# Mutating a nanobody against an anti-sigma factor antagonist

The target is an anti-sigma factor antagonist from Acidobacteriota.

Target sequence: MKCVVEQHEGFTIVRIEGRIDIGDGDIKLRHGVREAALFDCPGIILDFTKVTYMDSSGIGELVSIYSELQKSGKNMCLAHLNAKIYDLMTLTQLIAVLPVFDSVEDAMMTMIKAA

Starting nanobody, numbered sequentially along the chain: QVQLQESGGGLVQPGGSLRLSCAASGRILSIDIMSWFRQAPGKEREFVAVAIKAGGLTFYADSVQGRFTVSRDDAKNTVYLQMNSLKPEDTAVYYCAILARVGPDDPEIYWGQGTQVTVSS

Backbone model:
């Protein structure tokens, strides 16, 4: 699993490649998002374009990180989920908890409006 | 060959309580997510509650928040739904659904057959 933190037009984008699962992907996701949170930005966008799989440990980590960022006054959202991950989010109704967008561009547009 | 068996449904008066159970059987390596859905006559199936293995997380539909409690017993591959303060609008067939790994491939979603809950005076 790779996790690359980039800044783009005032937003921090965490580009994720590979599996978000127990033992490696979940840990790297937490560290990547905490690294991203050190930047002075209105929000953090998790780019799922190259995410291939996620398990319940990854879901639990997403919810935990989202709650942590909310307490510190930062927003977090997800972009570009594949069909399997979208179905997983629907099965758990986490799509109603975590902001999800079709693209990073849509996420940035929405977060600018909310800021 | 995963099979889900719901039980505990029945007829109850408004304000009453029921506890639903759903036991998963077959060759199951792990169950990541255990959820409850319901479907009333003439309506679409709707989410009720979910219990996620990682972090022990639970989440509820707004209509049942504070009245229903979901829990799981991973040793028995069983999910429970404690339903308190039942209302006529809770009348539905209740289904359990799980995300389970049964082999080396990625987990799949399995659905139960449903159990009827009727809340009527």
């Amino acid at each position: 699993m790779k996790c690359v933190v980039e800044q783009h037009e005032g937003f921090t984008i965490v580009r994720i490649e590979g599996r978000i699962d127990i033992g490696d992907g979940d840990i790297k996701l937490r560290h990547g998002v905490r690294e991203a949170a050190l930047f002075d930005c209105p929000g953090i966008i998790l780019d799922f374009t190259k995410v291939t799989y996620m398990d319940s440990s990854g879901i639990g980590e997403l919810v935990s990180i989202y709650s942590e960022l909310q307490k510190s006054g930062k927003n977090m959202c997800l972009a570009h989920l594949n069909a399997k991950i979208y179905d997983l989010m629907t099965l758990t109704q986490l799509i109603a908890v975590l902001p999800v967008f079709d693209s990073v561009e849509d996420a940035m547009m929405t977060m600018i409006k909310a800021a | 060959q995963v099979q889900l068996q719901e039980s505990g449904g029945g007829l109850v008066q408004p304000g009453g309580s029921l506890r639903l159970s759903c036991a998963a059987s077959g060759r199951i390596l792990s169950i990541d997510i255990m959820s409850w859905f319901r479907q009333a006559p003439g309506k679409e199936r709707e989410f009720v509650a979910v219990a996620i293995k990682a972090g022990g997380l639970t989440f509820y539909a707004d209509s049942v928040q504070g009245r229903f409690t979901v829990s799981r017993d991973d040793a028995k591959n069983t999910v429970y739904l404690q339903m308190n303060s039942l209302k006529p609008e809770d009348t539905a067939v209740y289904y359990c659904a799980i995300l389970a790994r049964v082999g080396p491939d990625d987990p799949e979603i399995y659905w139960g057959q449903g159990t009827q809950v009727t809340v009527s005076s």

All structures and binding effects here are computer predictions, not measurements.

## Trial 1: tryptophan in place of Phe59

With tryptophan in place of Phe59, in the nanobody's CDR2, predicted affinity increases greatly. The phenylalanine only grazes the target's Thr92. The larger indole lies against Ile59, Val63 and Thr92 of the target helices and hydrogen-bonds to the Thr92 backbone, which a phenyl ring cannot do. Both features probably help, and Trp59 is carried forward.

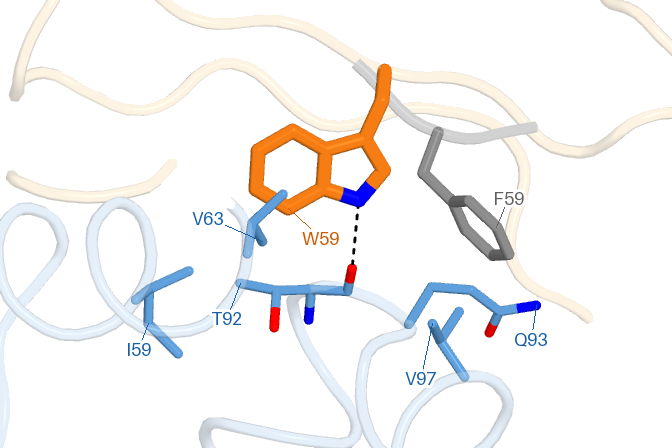
Tryptophan in place of Phe59 near the target's Ile59, Val63 and Thr92, with the old side chain gray, the new one orange and target residues blue. Dashes in these pictures mark polar contacts in a single prediction; a bond that most other predictions lack is treated as absent in the text.

## Trial 2: leucine in place of Ser35

Leucine in place of Ser35, in CDR1, leaves predicted binding essentially unchanged. The serine's hydrogen bond to the backbone of target Leu91 gives way to nonpolar contact with Leu91 and Thr92. Nearby, the nanobody's Trp111 gains a contact while its Ile33 and Val50 each lose one. The trade looks even, and serine stays.

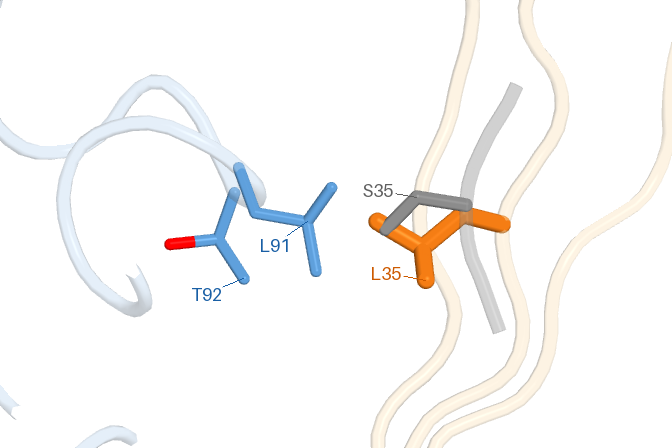
Leucine in place of Ser35, beside target Leu91 and Thr92.

## Trial 3: isoleucine in place of Ser35, tyrosine in place of Pro107

Isoleucine in place of Ser35, together with tyrosine in place of Pro107 in CDR3, sharply reduces predicted binding. Ile35 still meets target Leu91 but loses the hydrogen bond. Tyr107 keeps the proline's contact with target Tyr53 and adds Lys84, while the nanobody's Asp106 loses its salt bridge to target Arg19. The cost cannot be assigned to either mutation alone.

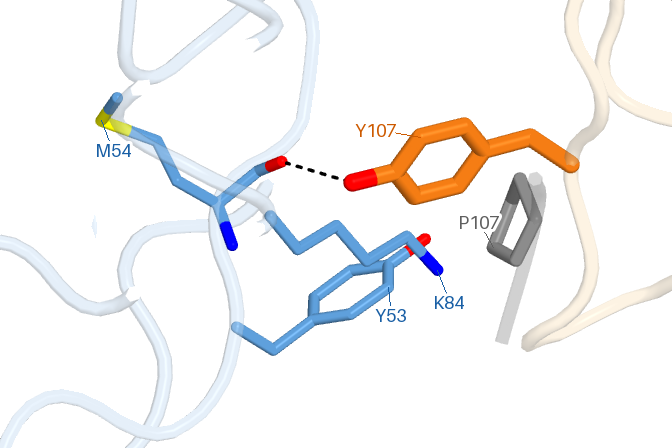
Tyrosine in place of Pro107, with target Tyr53, Met54 and Lys84.

## Trial 4: histidine in place of Ile109

Predicted affinity decreases with histidine in place of Ile109. This CDR3 isoleucine rests against the target's Asp87 and Leu91, whereas histidine only brushes Asp87. A polar ring seems a poor substitute for an aliphatic side chain next to that leucine.

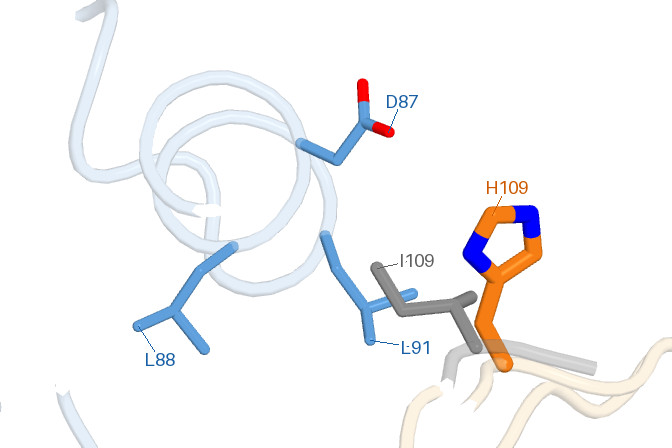
Histidine in place of Ile109, near target Asp87, Leu88 and Leu91.

## Trial 5: methionine in place of Ser35, valine in place of Ile52

Combining methionine in place of Ser35 with valine in place of Ile52, in CDR2, reduces predicted binding. Met35 touches target Leu91 without the serine's hydrogen bond, and the nanobody's Ile33 and Val50 lose contacts. Val52 settles against target Ser56, which the isoleucine only skims. Similar losses were tolerated with Leu35, so they do not settle which mutation is responsible.

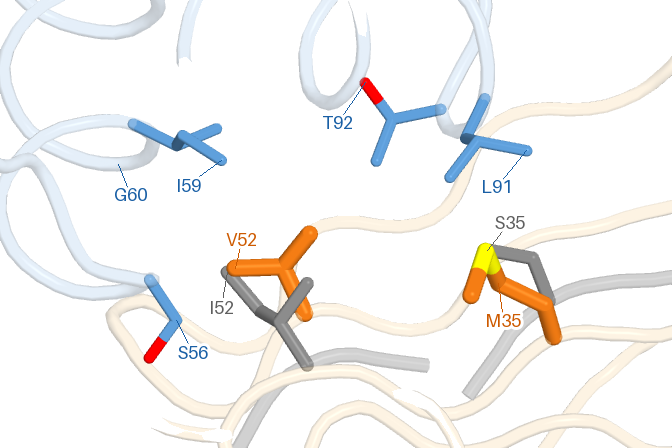
Methionine in place of Ser35 and valine in place of Ile52, with target Ser56, Ile59, Gly60, Leu91 and Thr92.

## Trial 6: tyrosine in place of Ile52

With tyrosine in place of Ile52, predicted binding falls steeply, and the complex can no longer be modelled reliably. The isoleucine sits just within reach of target Ser56 and Gly60. There may be too little room against this helix for a rigid aromatic ring.

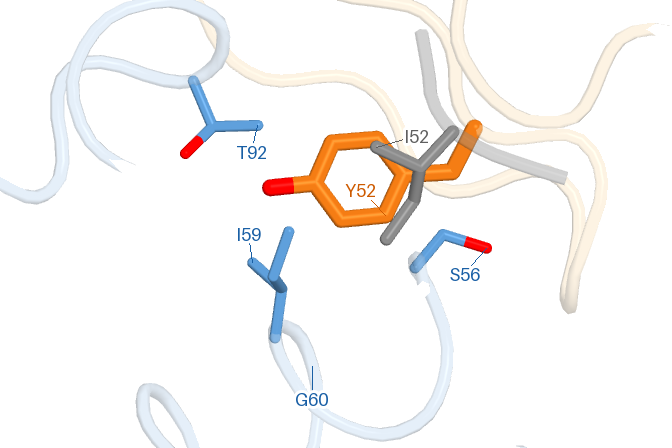
Tyrosine in place of Ile52, near target Ser56, Ile59, Gly60 and Thr92.

## Trial 7: asparagine in place of Ile98

Asparagine in place of Ile98, in CDR3, causes a large decrease in predicted affinity and leaves the binding orientation uncertain. The isoleucine's marginal contact with target Leu91 hardly explains this. Its hydrophobic side chain may instead support the loop's own structure.

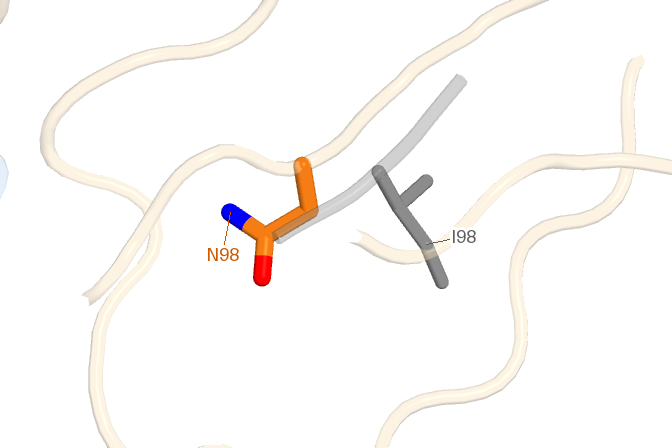
Asparagine in place of Ile98, with no target residue close enough to be drawn.

## Trial 8: leucine in place of Trp59

Predicted binding is greatly reduced by leucine in place of Trp59. Leucine makes only glancing contact with target Thr92 and Leu94, giving up Ile59, Val63 and the backbone hydrogen bond. Hydrophobic character alone appears insufficient here.

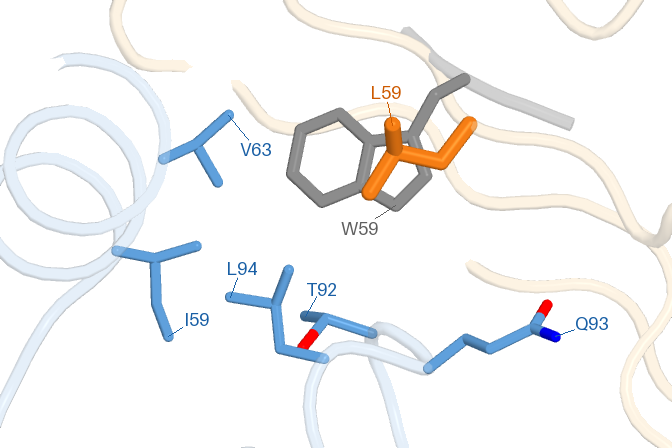
Leucine in place of Trp59, among target Ile59, Val63, Thr92 and Leu94.

## Trial 9: phenylalanine in place of Trp59, serine in place of Gly103

Phenylalanine in place of Trp59, paired with serine in place of Gly103 in CDR3, lowers predicted affinity sharply, and no dependable complex emerges. The reversion undoes the gain of the first trial, which probably accounts for much of the drop. Gly103 has no consistent target contact, and the serine's own effect cannot be separated out.

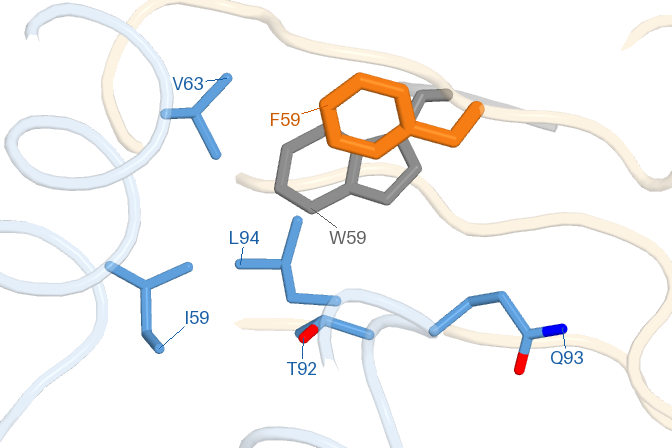
Phenylalanine in place of Trp59, with target Ile59, Val63, Thr92 and Leu94.

## Trial 10: leucine in place of Ile52, tyrosine in place of Pro107

With leucine in place of Ile52 and tyrosine in place of Pro107, predicted affinity increases. Leucine, branching one carbon farther out, fits against target Ser56 and Ile59 where isoleucine made little contact. Tyr107 lies against target Tyr53, and its backbone hydrogen-bonds to Lys84. The salt bridge to target Arg19 passes from the nanobody's Asp106 to Asp105, and its Arg101 no longer sits close to that like charge. Neither mutation is tested alone, and both join Trp59 in the best design so far.

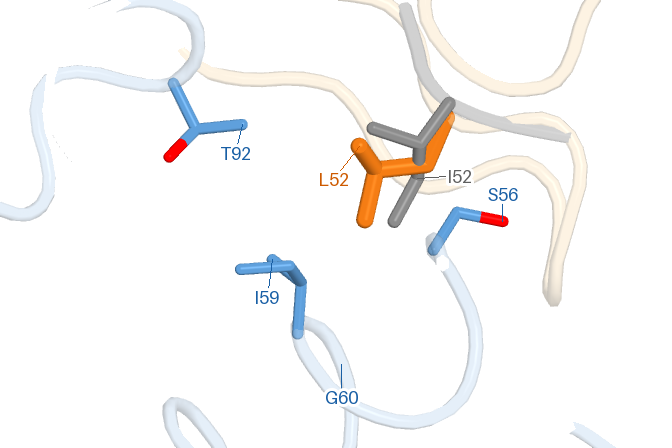
Leucine in place of Ile52, beside target Ser56, Ile59, Gly60 and Thr92.

## Trial 11: tyrosine in place of Leu57

Tyrosine in place of Leu57, in CDR2, makes little difference to predicted binding. The ring covers target Gly60 more fully, but the salt bridge between nanobody Asp105 and target Arg19 disappears. The position evidently has room for a larger residue, though with no net gain, and leucine is retained.

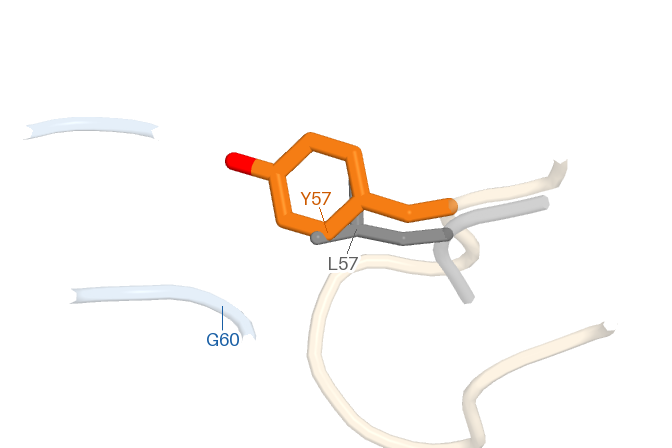
Tyrosine in place of Leu57, next to target Gly60.

## Trial 12: tryptophan in place of Tyr107

Predicted affinity holds steady with tryptophan in place of Tyr107. The indole extends from target Tyr53 to Lys84 and Ile85, and the backbone hydrogen bond survives. Meanwhile the nanobody's Asp32 loses a hydrogen bond to target Ser56, and its Arg101 approaches target Arg19 again. These changes may cancel, and tyrosine stays.

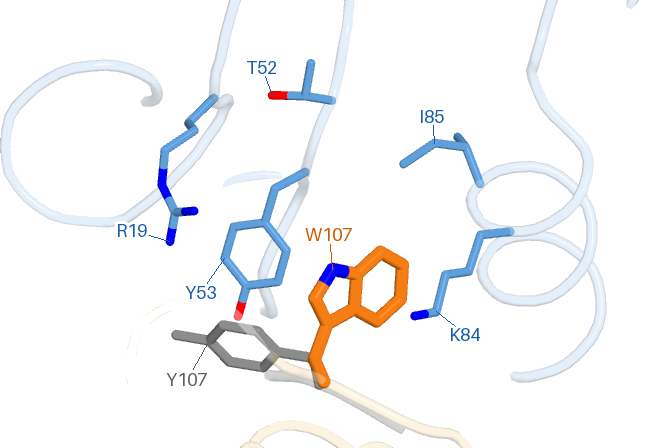
Tryptophan in place of Tyr107, with target Arg19, Tyr53, Lys84 and Ile85.

## Trial 13: isoleucine in place of Trp59

Isoleucine in place of Trp59 greatly reduces predicted binding. In the best design so far, the indole spans target Val63, Thr92 and Leu94 and hydrogen-bonds to the Thr92 backbone. Isoleucine only just reaches Thr92. Like leucine and phenylalanine, it lacks both tryptophan's size and its hydrogen-bond donor.

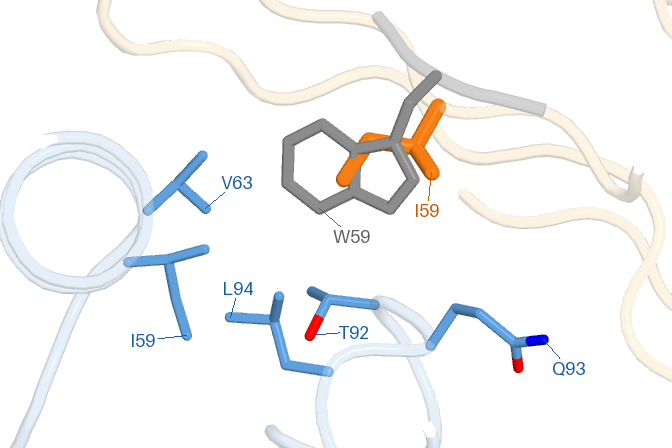
Isoleucine in place of Trp59, near target Val63, Thr92 and Leu94.

## Trial 14: methionine in place of Leu52

With methionine in place of Leu52, predicted affinity decreases. Both residues contact target Ser56 and Ile59, but the nanobody's Trp59 now loses touch with target Val63. The longer, more flexible chain may disturb the seating of that tryptophan.

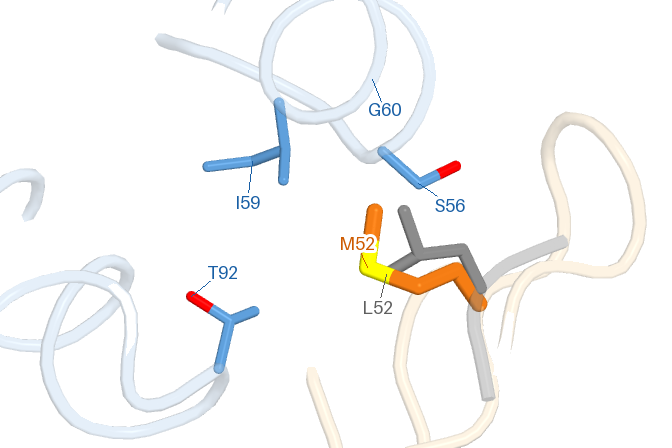
Methionine in place of Leu52, beside target Ser56 and Ile59.

## Trial 15: isoleucine in place of Asp32

Predicted binding drops sharply with isoleucine in place of Asp32, in CDR1, and the model finds no trustworthy docking. The aspartate hydrogen-bonds to both the side chain and backbone of target Ser56, at the start of a helix, where exposed amide groups welcome an acceptor. Isoleucine cannot supply those bonds, which seem to outweigh any repulsion between the aspartate and target Asp55.

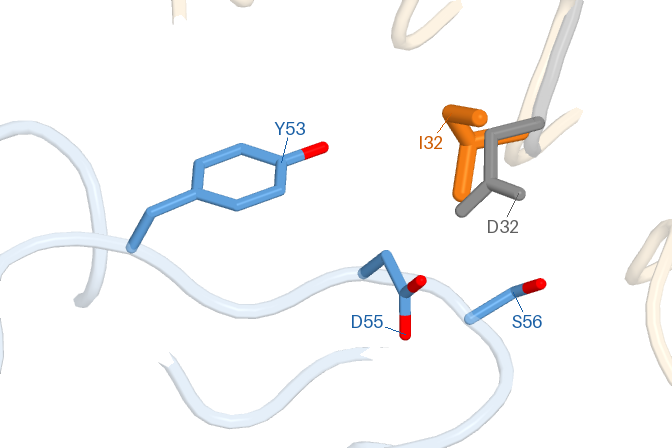
Isoleucine in place of Asp32, laid onto the earlier design's pose, with target Tyr53, Asp55 and Ser56.

## Trial 16: serine in place of Ala54, aspartate in place of Tyr107

Serine in place of Ala54, in CDR2, and aspartate in place of Tyr107 together leave predicted binding about the same. Ser54 reproduces the alanine's contacts with target Ser56 and Ser57. Asp107 keeps the backbone hydrogen bond to target Lys84 and adds a hydrogen bond to Tyr53. Unless the two mutations offset each other, position 107 does not need an aromatic ring. Neither is kept.

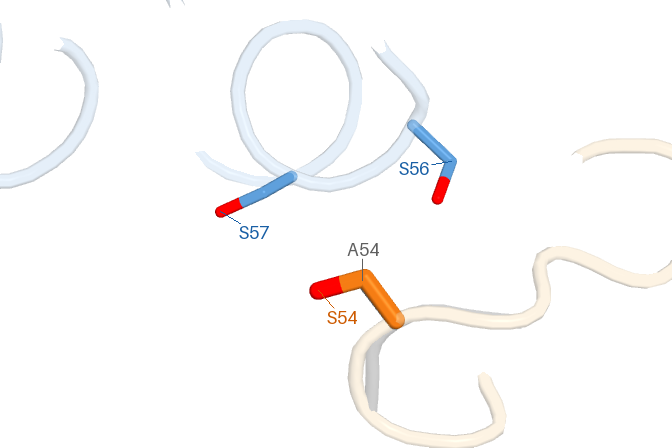
Serine in place of Ala54, next to target Ser56 and Ser57.

## Trial 17: tyrosine in place of Asp105

Tyrosine in place of Asp105, in CDR3, has no clear effect on predicted affinity. The salt bridge to target Arg19 is exchanged for a ring lying against the arginine. That charge pair appears replaceable, though aspartate remains.

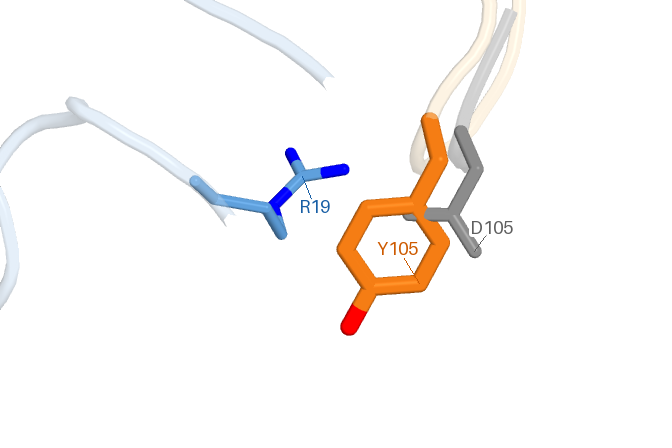
Tyrosine in place of Asp105, beside target Arg19.

## Trial 18: proline in place of Arg101

With proline in place of Arg101, in CDR3, predicted binding is improved. The arginine has no steady partner and proline only grazes target Tyr53, so the benefit is probably indirect. Elsewhere in the loop, Leu99 gains contact with target Leu91, the Pro104 backbone hydrogen-bonds to target Arg19, and Asp106 forms a salt bridge with target Lys84. Proline may hold the loop in a favorable shape, and it also removes a positive charge near a basic patch. It is carried forward.

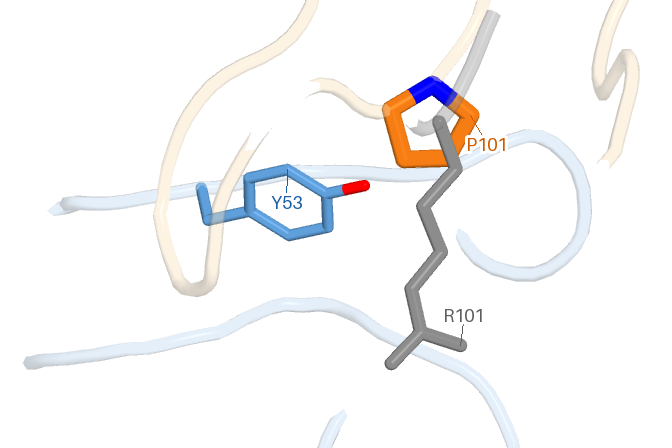
Proline in place of Arg101, near target Tyr53.

## Trial 19: tryptophan in place of Ile109

Predicted affinity decreases with tryptophan in place of Ile109. The indole keeps contact with target Leu91 but loses Asp87. The nanobody's Ile33 and Ser35 also lose their hold on Leu91, including the serine's hydrogen bond, suggesting that the bulky ring displaces its neighbors.

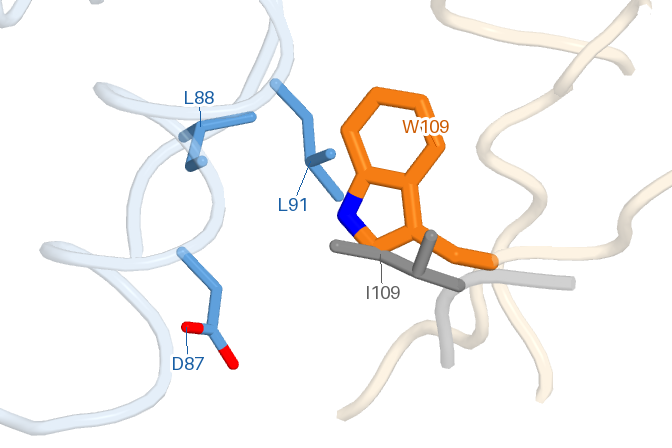
Tryptophan in place of Ile109, with target Asp87, Leu88 and Leu91.

## The final design

The best design overall comes from trial 18. It carries Leu52, Trp59, Pro101 and Tyr107, and has a confidently modelled interface and much higher predicted affinity than the starting nanobody.

Final sequence: QVQLQESGGGLVQPGGSLRLSCAASGRILSIDIMSWFRQAPGKEREFVAVALKAGGLTWYADSVQGRFTVSRDDAKNTVYLQMNSLKPEDTAVYYCAILAPVGPDDYEIYWGQGTQVTVSS

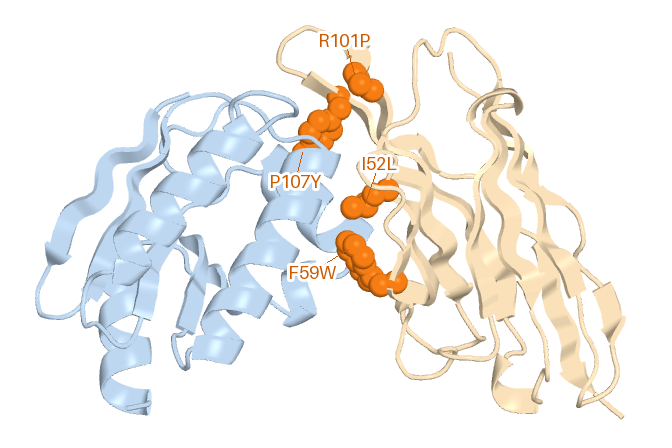
The whole final complex, with the target pale blue, the nanobody pale orange and side chains that differ from the start as orange spheres.

## What the predictions favor

On the target's helical face around Ile59, Thr92 and Leu94, the predictions favor tryptophan at nanobody position 59, offering a broad ring and a hydrogen bond to the Thr92 backbone. Phenylalanine, leucine and isoleucine fall far short. Beside it, position 52 suits leucine, while methionine and especially tyrosine are best avoided. Target Ser56 calls for a hydrogen-bond acceptor such as Asp32, not a hydrophobic substitute.

Target Leu91 is surrounded by the nanobody's Ile33, Ser35, Phe37, Leu99, Ile109 and Trp111. Position 109 favors isoleucine over histidine or tryptophan, and enlarging Ser35 brings no predicted gain. Nearby, Ile98 is best kept hydrophobic despite its slight contact.

Toward target Arg19, Tyr53 and Lys84, the predictions favor a CDR3 with proline rather than arginine at 101, backbone hydrogen bonds from 104 and 107, and acidic residues facing the basic side chains. Positions 105 and 107, like 57 in CDR2, tolerate different side chains, and extra bulk there does not improve predicted binding.